How can an antibody grip a surface where charged side chains lie right beside greasy ones? The charges need water or polar partners, while the nonpolar groups are better off buried. The target, a BetR domain-containing protein from Micrococcales, poses this problem across a site made of helices and loops.

Target sequence: MDKNRVTKQIARRVSSAIADRGFDVQSVAQAADITTPDLTDRLQGRVEFEVDVLVRVGGFMRFPVTRFMEVAA

Starting antibody Fv: VH: QVQLQETGGGLVQPGGSMKISCVTSGFTSDFYYISWVRQSPGKGLEWVAEIIIYSSGSTTYYAPSVKGRFTVSRDDSQNMVYLQMNNLRAEDTGIYYCAQGDDYYFGMQYWGQGTTVTVSS VL: DIVLTQTPLTLPVSPGQRATISCRASQSLSGSGISGLNWYQQKPGQPPKLLVHAASNLASGVPARFSGSGSGTDFTLTIHPVEPEDFATYYCQQASQIPLTFGGGTKLEIK

Predicted starting complex, target first:
């Protein structure tokens, strides 16, 4: 419940950052050292983002990891 | 207070190897970046490599000019970040700085004084 | 790689005057409300010192006479009024994508 909301919220924020920063999903997956299907599962909220994946995505895009993890109560 | 200091520079022949170190202190965050930046009269400032350090691990990135030749690593017990440089070339000559930033600044807020690496026959 | 072109290469000014330094990027550095463009000052024998991050945010302890502006591909650093301690070389640096890259520098000189 709260877990599922948090997972989907993080997925939405990562998806928005990818689009707004002009990256493509394949390049981001490669930088995160996961497959494109695996990244897609996480972007769609089907699987939680692991911390190490979030760090790799944020580092590659030069986007603050803390903005991905901000959760509204 | 964050402080950084590089050590280990010197003279090395082309094709040789050298390991330089960055001693770090005063960090208050479990999440921070250490970048290696070099400077030479011919090429100015050049970002070389980076390690992102977080509570459960680290991630590294490299400039194309050094990828495959340089490796960044760390020793948590010694507050040390290392740059292993292999197959060195004349164009690797310069002053090497370690610099620290975090995701708030995205810039390199704290810098060491630099260590000189000279690659010459 | 993103190429940053700084102009001018050398900028002679007198203390009290305004100095304007330009940085042009080969592609946009802006997105999600962030412009990944930083400015550094470097004096001889010293490491670079961060002045501005994210195009317009002054780093801690930097005097208000420094300001950064711009978005997309065009950015400026302005110093007004120029003080004697401001004569140095200024570099822009993009933090929008890896590899991080620097401009070639602008040397601010006494006129």
């Amino acid at each position: 419940m709260d877990k599922n909301r948090v997972t989907k919220q993080i997925a939405r924020r990562v998806s928005s950052a990818i689009a707004d920063r002009g990256f493509d999903v394949q390049s981001v997956a490669q930088a995160a050292d996961i497959t494109t299907p695996d990244l897609t599962d996480r972007l769609q909220g089907r699987v939680e983002f692991e911390v190490d994946v979030l760090v790799r995505v944020g580092g590659f895009m030069r986007f603050p990891v803390t903005r991905f993890m901000e959760v509204a109560a | 207070q964050v402080q950084l200091q590089e050590t280990g520079g010197g003279l090395v022949q082309p094709g040789g190897s050298m390991k330089i170190s960055c001693v770090t202190s005063g960090f208050t965050s479990d999440f921070y970046y250490i970048s290696w930046v070099r400077q030479s009269p011919g090429k100015g400032l050049e970002w070389v490599a980076e390690i992102i350090i977080y509570s459960s691990g680290s991630t590294t990135y490299y400039a194309p000019s050094v990828k495959g030749r340089f490796t960044v690593s760390r020793d948590d017990s010694q507050n040390m970040v290392y740059l292993q440089m292999n197959n060195l070339r004349a164009e690797d000559t310069g002053i090497y700085y370690c610099a620290q930033g975090d995701d708030y600044y995205f810039g390199m807020q704290y810098w060491g004084q630099g260590t000189t690496v000279t690659v010459s026959s | 790689d993103i190429v940053l072109t700084q102009t001018p290469l050398t900028l002679p000014v007198s203390p009290g005057q305004r100095a304007t330094i330009s940085c042009r990027a080969s592609q946009s550095l802006s997105g999600s409300g962030i412009s990944g463009l930083n400015w550094y000052q470097q004096k001889p024998g010293q490491p670079p010192k961060l002045l501005v991050h994210a195009a317009s945010n002054l780093a801690s302890g930097v005097p208000a006479r420094f300001s950064g502006s711009g978005s997309g591909t065009d950015f400026t650093l302005t110093i007004h009024p120029v003080e004697p301690e401001d004569f140095a070389t200024y570099y822009c640096q993009q933090a929008s994508q890896i590899p991080l890259t620097f401009g070639g520098g602008t040397k601010l000189e006494i006129k």

All structures and binding effects here, however plausible, are computed and not measured. Antibody residues carry H: or L: for the heavy or light chain, target residues have no prefix, and numbering is sequential along each chain.

In the starting design, which is the initial running best, H:Glu50 forms a salt bridge with Arg62, while H:Phe106, L:Ile98 and L:Leu100 gather around the same arginine. The heavy chain also covers the helix bearing Asp52, Val55 and Arg56, and CDR-L1 reaches Asp20 and Phe63.

## Design 1: H:Glu50 and H:Tyr54

What follows from changing H:Glu50 to Tyr and H:Tyr54 to His, both in CDR-H2? The design comes out far behind in the prediction, with no reliable bound arrangement. Tyrosine cannot reproduce the salt bridge to Arg62, and histidine offers a smaller ring where H:Tyr54 rests on Asp52 and Val55. Either loss could be responsible.

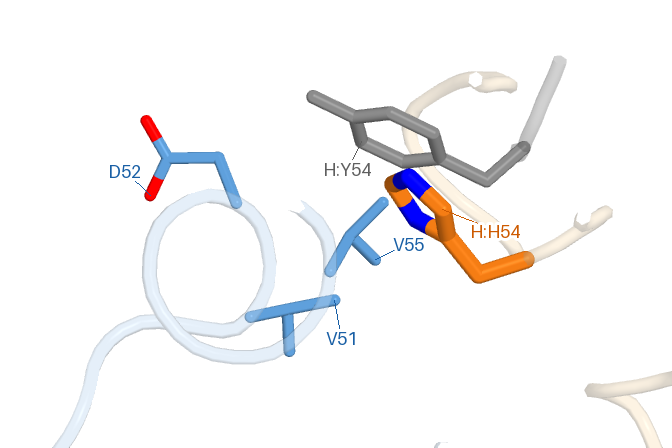
H:Tyr54 to His is shown with the old side chain gray, the new one orange, and target residues Val51, Asp52 and Val55 blue. Throughout, dashed lines are the polar contacts of just the one model drawn; the text follows the consensus of the predictions, so the two can differ.

## Design 2: H:Tyr33 and H:Phe106

How does the antibody fare with H:Tyr33 to Ile in CDR-H1 and H:Phe106 to Leu in CDR-H3? The calculation strongly disfavors it and cannot place it with confidence. In the running best, H:Tyr33 grazes Arg62 and H:Phe106 lies against Arg62, Phe63 and Pro64. Flat rings may suit this patch better than branched chains, though the pair does not separate their roles.

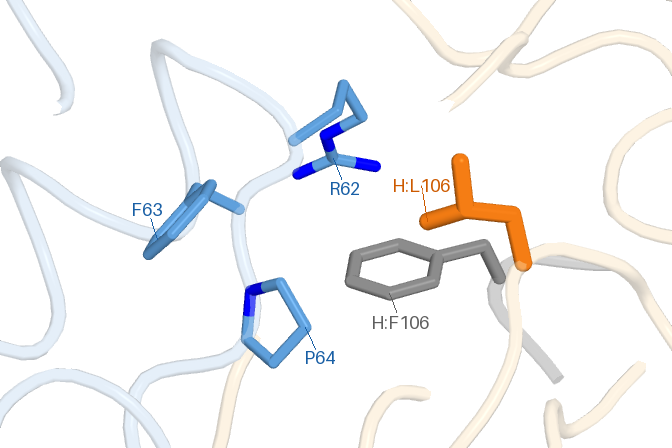
H:Phe106 to Leu is laid onto the earlier pose beside Arg62, Phe63 and Pro64.

## Design 3: H:Thr59

What does H:Thr59 to Ser do in CDR-H2? This design is predicted to bind much more weakly. Threonine leans on Arg56, and serine keeps its hydroxyl but lacks its methyl group. Lost packing or a looser backbone could be the cause, but the new pose is too uncertain to tell.

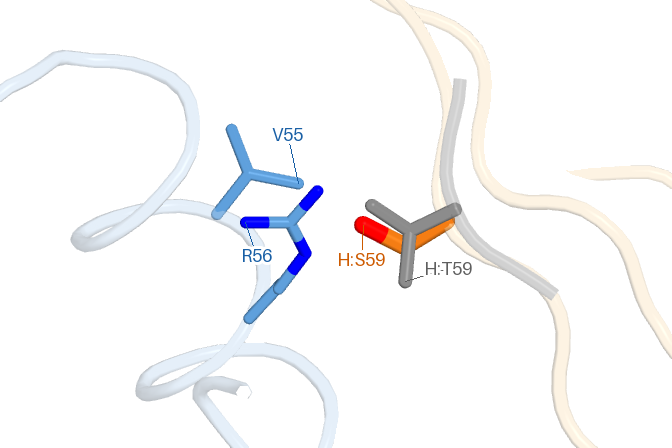
H:Thr59 to Ser is overlaid on the earlier pose near Val55 and Arg56.

## Design 4: H:Glu50

What is the effect of H:Glu50 to Lys? The design falls far behind in the prediction and finds no convincing pose. A positive charge now stands in for the negative partner of Arg62, so attraction probably gives way to repulsion. Loss of that salt bridge would also fit design 1.

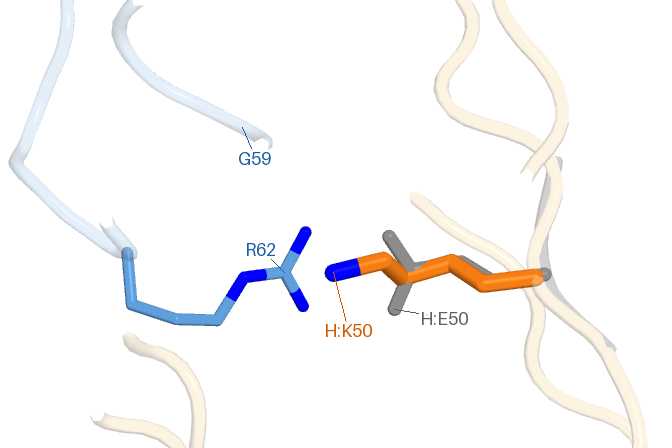
H:Glu50 to Lys is set on the earlier pose with Gly59 and Arg62.

## Design 5: H:Phe106

How does H:Phe106 to Asp compare with the running best? It is heavily disfavored by the calculation, and no dependable complex emerges. Aspartate could in principle pair with Arg62, but it cannot cover Arg62, Phe63 and Pro64 as the ring does. Stripping water from its charge may add a further cost.

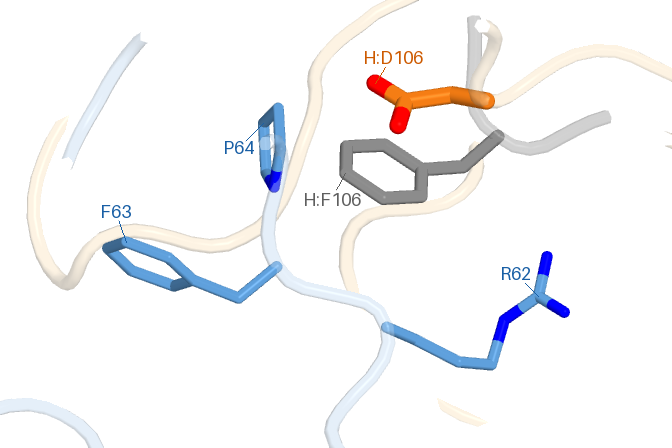
H:Phe106 to Asp appears with Arg62, Phe63 and Pro64.

## Design 6: H:Tyr33

What happens with H:Tyr33 to Ile alone? Predicted binding is far weaker, with the antibody's placement unresolved. This replacement is therefore damaging even without its companion from design 2. The tyrosine's faint contact with Arg62 does not explain so large an effect; perhaps the ring supports the neighboring loops.

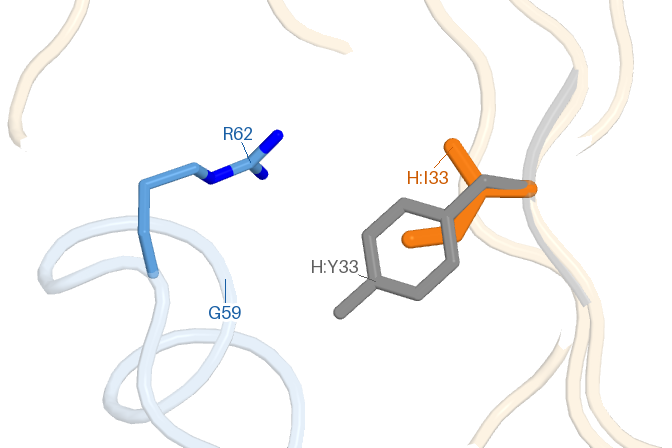
H:Tyr33 to Ile is superimposed on the earlier pose beside Gly59 and Arg62.

## Design 7: H:Tyr54 and L:Ser32

Where does H:Tyr54 to Arg, combined with L:Ser32 to Leu in CDR-L1, leave the design? It lands far behind in the prediction, without a trustworthy pose. L:Ser32 hydrogen-bonds to Asp20 and sits against Phe63, and leucine has no hydroxyl to offer. Arginine might complement Asp52, but it gives up the ring against Val55. The two effects cannot be separated.

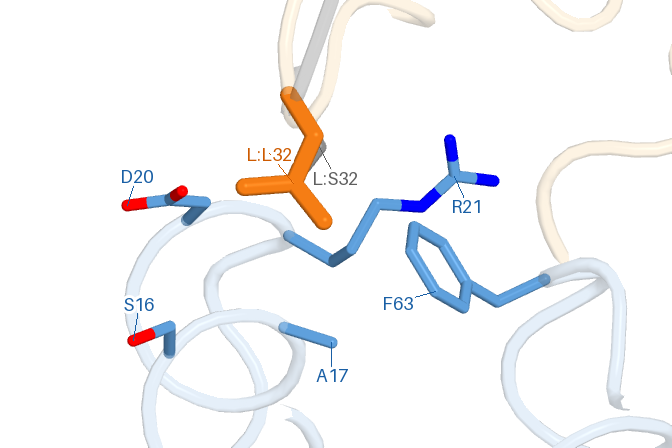
L:Ser32 to Leu is laid onto the earlier pose among Ser16, Ala17, Asp20, Arg21 and Phe63.

## Design 8: L:Ala95 and L:Ser96

What comes of L:Ala95 to Ser and L:Ser96 to Leu in CDR-L3? The pair is strongly disfavored by the calculation. Both original residues brush Arg62, and L:Ser96 also skims Arg21, Phe23 and Met61. Branched leucine may fit poorly in this partly polar space, although there is no firm pose to confirm it.

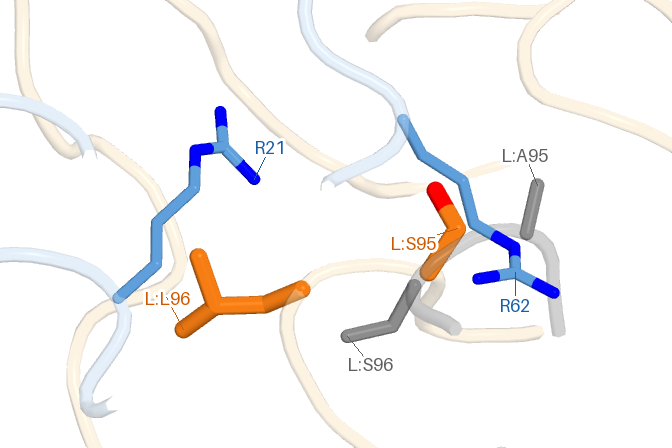
L:Ser96 to Leu and L:Ala95 to Ser are drawn with Arg21 and Arg62.

## Design 9: L:Ala95 and L:Ser96

What comes of L:Ala95 to Ser with L:Ser96 to Tyr? The design is predicted to bind much more tightly and becomes the running best, carrying both replacements forward.

L:Ser95 still only brushes Arg62, but L:Tyr96 now lies against Arg21 and hydrogen-bonds to it through the antibody backbone. Elsewhere, H:Tyr54 gains a hydrogen bond to Asp52 and H:Asp103 bonds to the backbone of Val65 and Thr66, while L:Leu100 loses its packing with Arg62.

Only tyrosine in place of leucine distinguishes this from design 8, which suggests that a flat ring with a polar tip suits Arg21 where bulk alone does not. Whether L:Ser95 contributes is unknown.

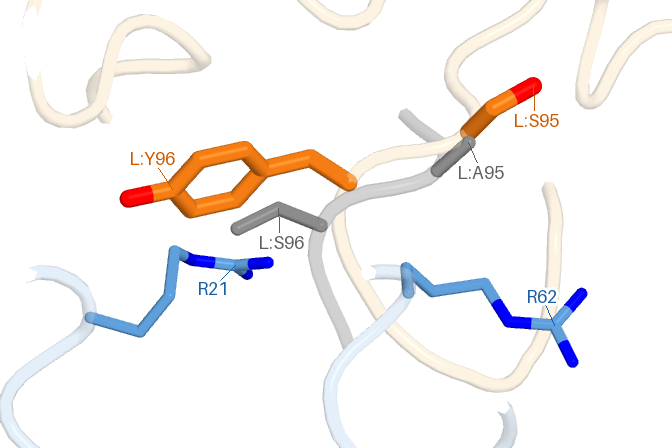
L:Ser96 to Tyr and L:Ala95 to Ser are drawn with Arg21 and Arg62.

## Design 10: H:Ile52 and L:Tyr96

How do H:Ile52 to Leu in CDR-H2 and L:Tyr96 to Asp fare together? They come out far behind in the prediction, with no settled binding mode. Aspartate could attract Arg21, but it removes the ring lying against that residue. Leucine also reshapes the side chain that meets Val55, so either replacement may be at fault.

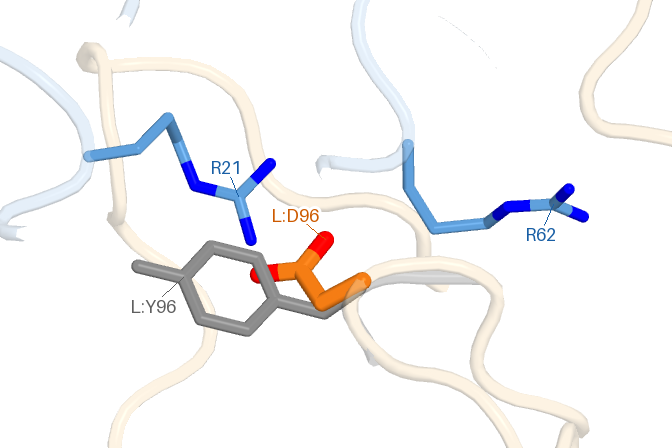
L:Tyr96 to Asp is overlaid on the earlier pose with Arg21 and Arg62.

## Design 11: H:Tyr104 and H:Met108

What do H:Tyr104 to Asp and H:Met108 to Phe do in CDR-H3? The design comes out about level in the prediction, so the running best stands. Neither original residue touches the target steadily. H:Asp104 now grazes Pro64 and Thr66, while H:Phe108 makes no lasting contact. The replacements could each be neutral, or they could offset one another.

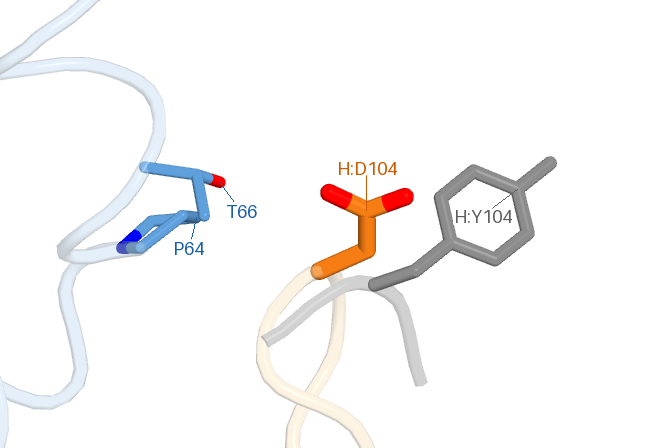
H:Tyr104 to Asp appears beside Pro64 and Thr66.

## Design 12: H:Ile52 and H:Ser56

What if CDR-H2 takes H:Ile52 to Pro and H:Ser56 to Thr? Binding is predicted to be much weaker, and the complex is poorly defined. H:Ile52 presses on Val55, whereas H:Ser56 just reaches Val51 and Asp52. Proline restricts the backbone and removes its amide hydrogen, which may distort the loop, though threonine's extra branch could also matter.

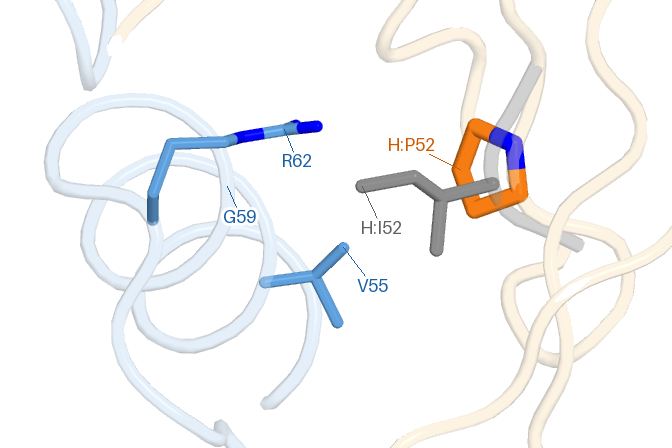
H:Ile52 to Pro is set on the earlier pose with Val55, Gly59 and Arg62.

## Design 13: H:Glu50 and L:Ile98

What is the result of H:Glu50 to Phe with L:Ile98 to His in CDR-L3? The calculation disfavors it by a wide margin and yields no secure pose. Both replacements alter partners of Arg62: one removes the salt bridge, and the other makes a nonpolar neighbor polar. The result agrees with the other losses of H:Glu50, but histidine may share the blame.

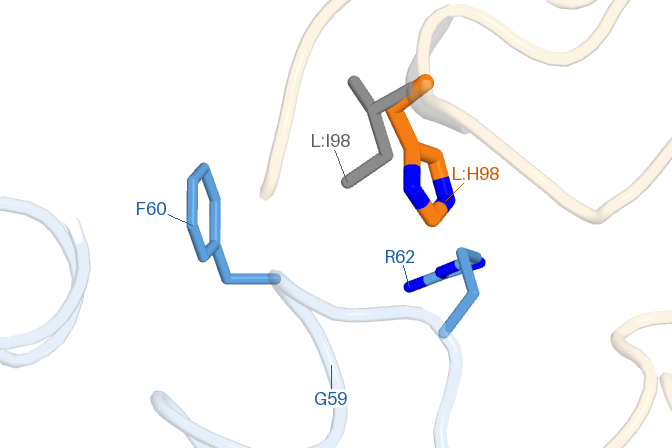
L:Ile98 to His is superimposed on the earlier pose near Gly59, Phe60 and Arg62.

## Design 14: H:Tyr104

What happens with H:Tyr104 to Asp alone? The design comes out ahead in the prediction, and the replacement joins the running best.

Where tyrosine has no steady contact, aspartate lightly touches Pro64, which hardly explains the gain. Elsewhere, H:Phe31 settles against Val55, H:Thr59 hydrogen-bonds to Arg56 and H:Tyr105 meets Gly58, while H:Asp103 loses its hold on Pro64, Val65 and Thr66. The benefit may thus come from a resettling of CDR-H3. Comparison with design 11 suggests that H:Met108 to Phe cancels it.

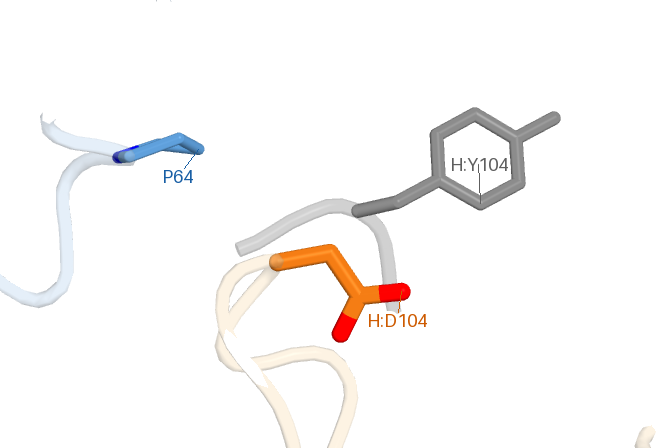
H:Tyr104 to Asp appears beside Pro64.

## Design 15: L:Gly31

What does L:Gly31 to His do in CDR-L1? The design is predicted to bind more weakly and is set aside. The glycine backbone hydrogen-bonds to Arg21; histidine instead lies against Gly22, Phe23 and Asp24 and bonds to the Phe23 backbone.

The pose shifts, bringing H:Phe31 onto Arg62 and Pro64, and H:Tyr33 onto Arg62. Meanwhile H:Phe31 and H:Ile52 leave Val55, and H:Tyr54 loses its bond to Asp52. The new contacts apparently fail to repay the loosened grip on that helix.

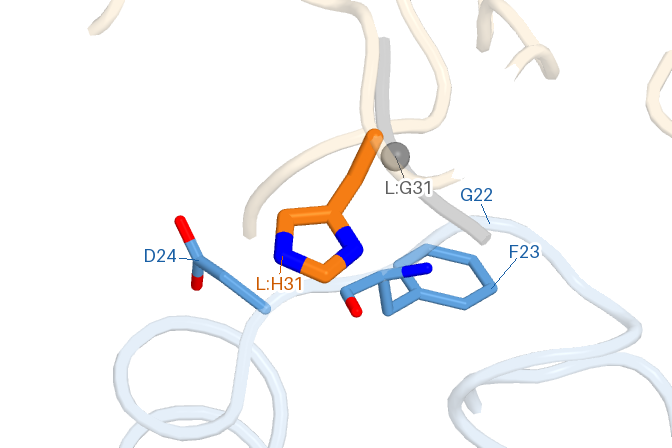
L:Gly31 to His is shown near Gly22, Phe23 and Asp24, with the old binder laid onto the new pose.

## What the predictions favor

Design 14 is the overall best, far ahead of the start in the prediction and with a confidently modelled interface. It carries L:Ala95 to Ser, L:Ser96 to Tyr and H:Tyr104 to Asp.

Final sequence: VH: QVQLQETGGGLVQPGGSMKISCVTSGFTSDFYYISWVRQSPGKGLEWVAEIIIYSSGSTTYYAPSVKGRFTVSRDDSQNMVYLQMNNLRAEDTGIYYCAQGDDDYFGMQYWGQGTTVTVSS VL: DIVLTQTPLTLPVSPGQRATISCRASQSLSGSGISGLNWYQQKPGQPPKLLVHAASNLASGVPARFSGSGSGTDFTLTIHPVEPEDFATYYCQQSYQIPLTFGGGTKLEIK

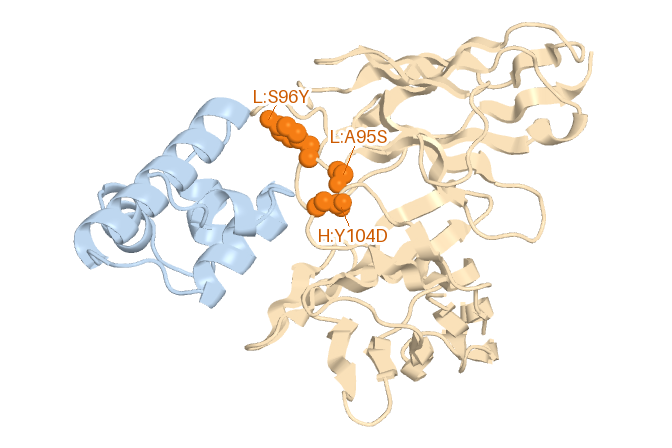
The whole final complex shows the target pale blue, the binder pale orange, and side chains that differ from the start as orange spheres.

The predictions favor an acidic partner for Arg62 at H:Glu50, with aromatic and aliphatic packing from H:Tyr105, L:Ile98 and L:Leu100. Val55 is covered by the nonpolar surfaces of H:Phe31, H:Ile52 and H:Tyr54, while H:Tyr54, H:Thr59 and framework H:Tyr61 supply hydrogen bonds along that helix. At Arg21, the calculation prefers the ring of L:Tyr96, tested alongside L:Ser95, and the small L:Gly31. At the edge of the interface, it prefers H:Asp104 to tyrosine, with H:Met108 retained.

The predictions argue against reversing the charge of H:Glu50, trimming H:Thr59 to Ser, enlarging L:Gly31 to His, and giving up rings through H:Tyr33 to Ile or H:Phe106 to Asp. A nearby opposite charge is not reason enough to trade a well-packed ring for a charged side chain.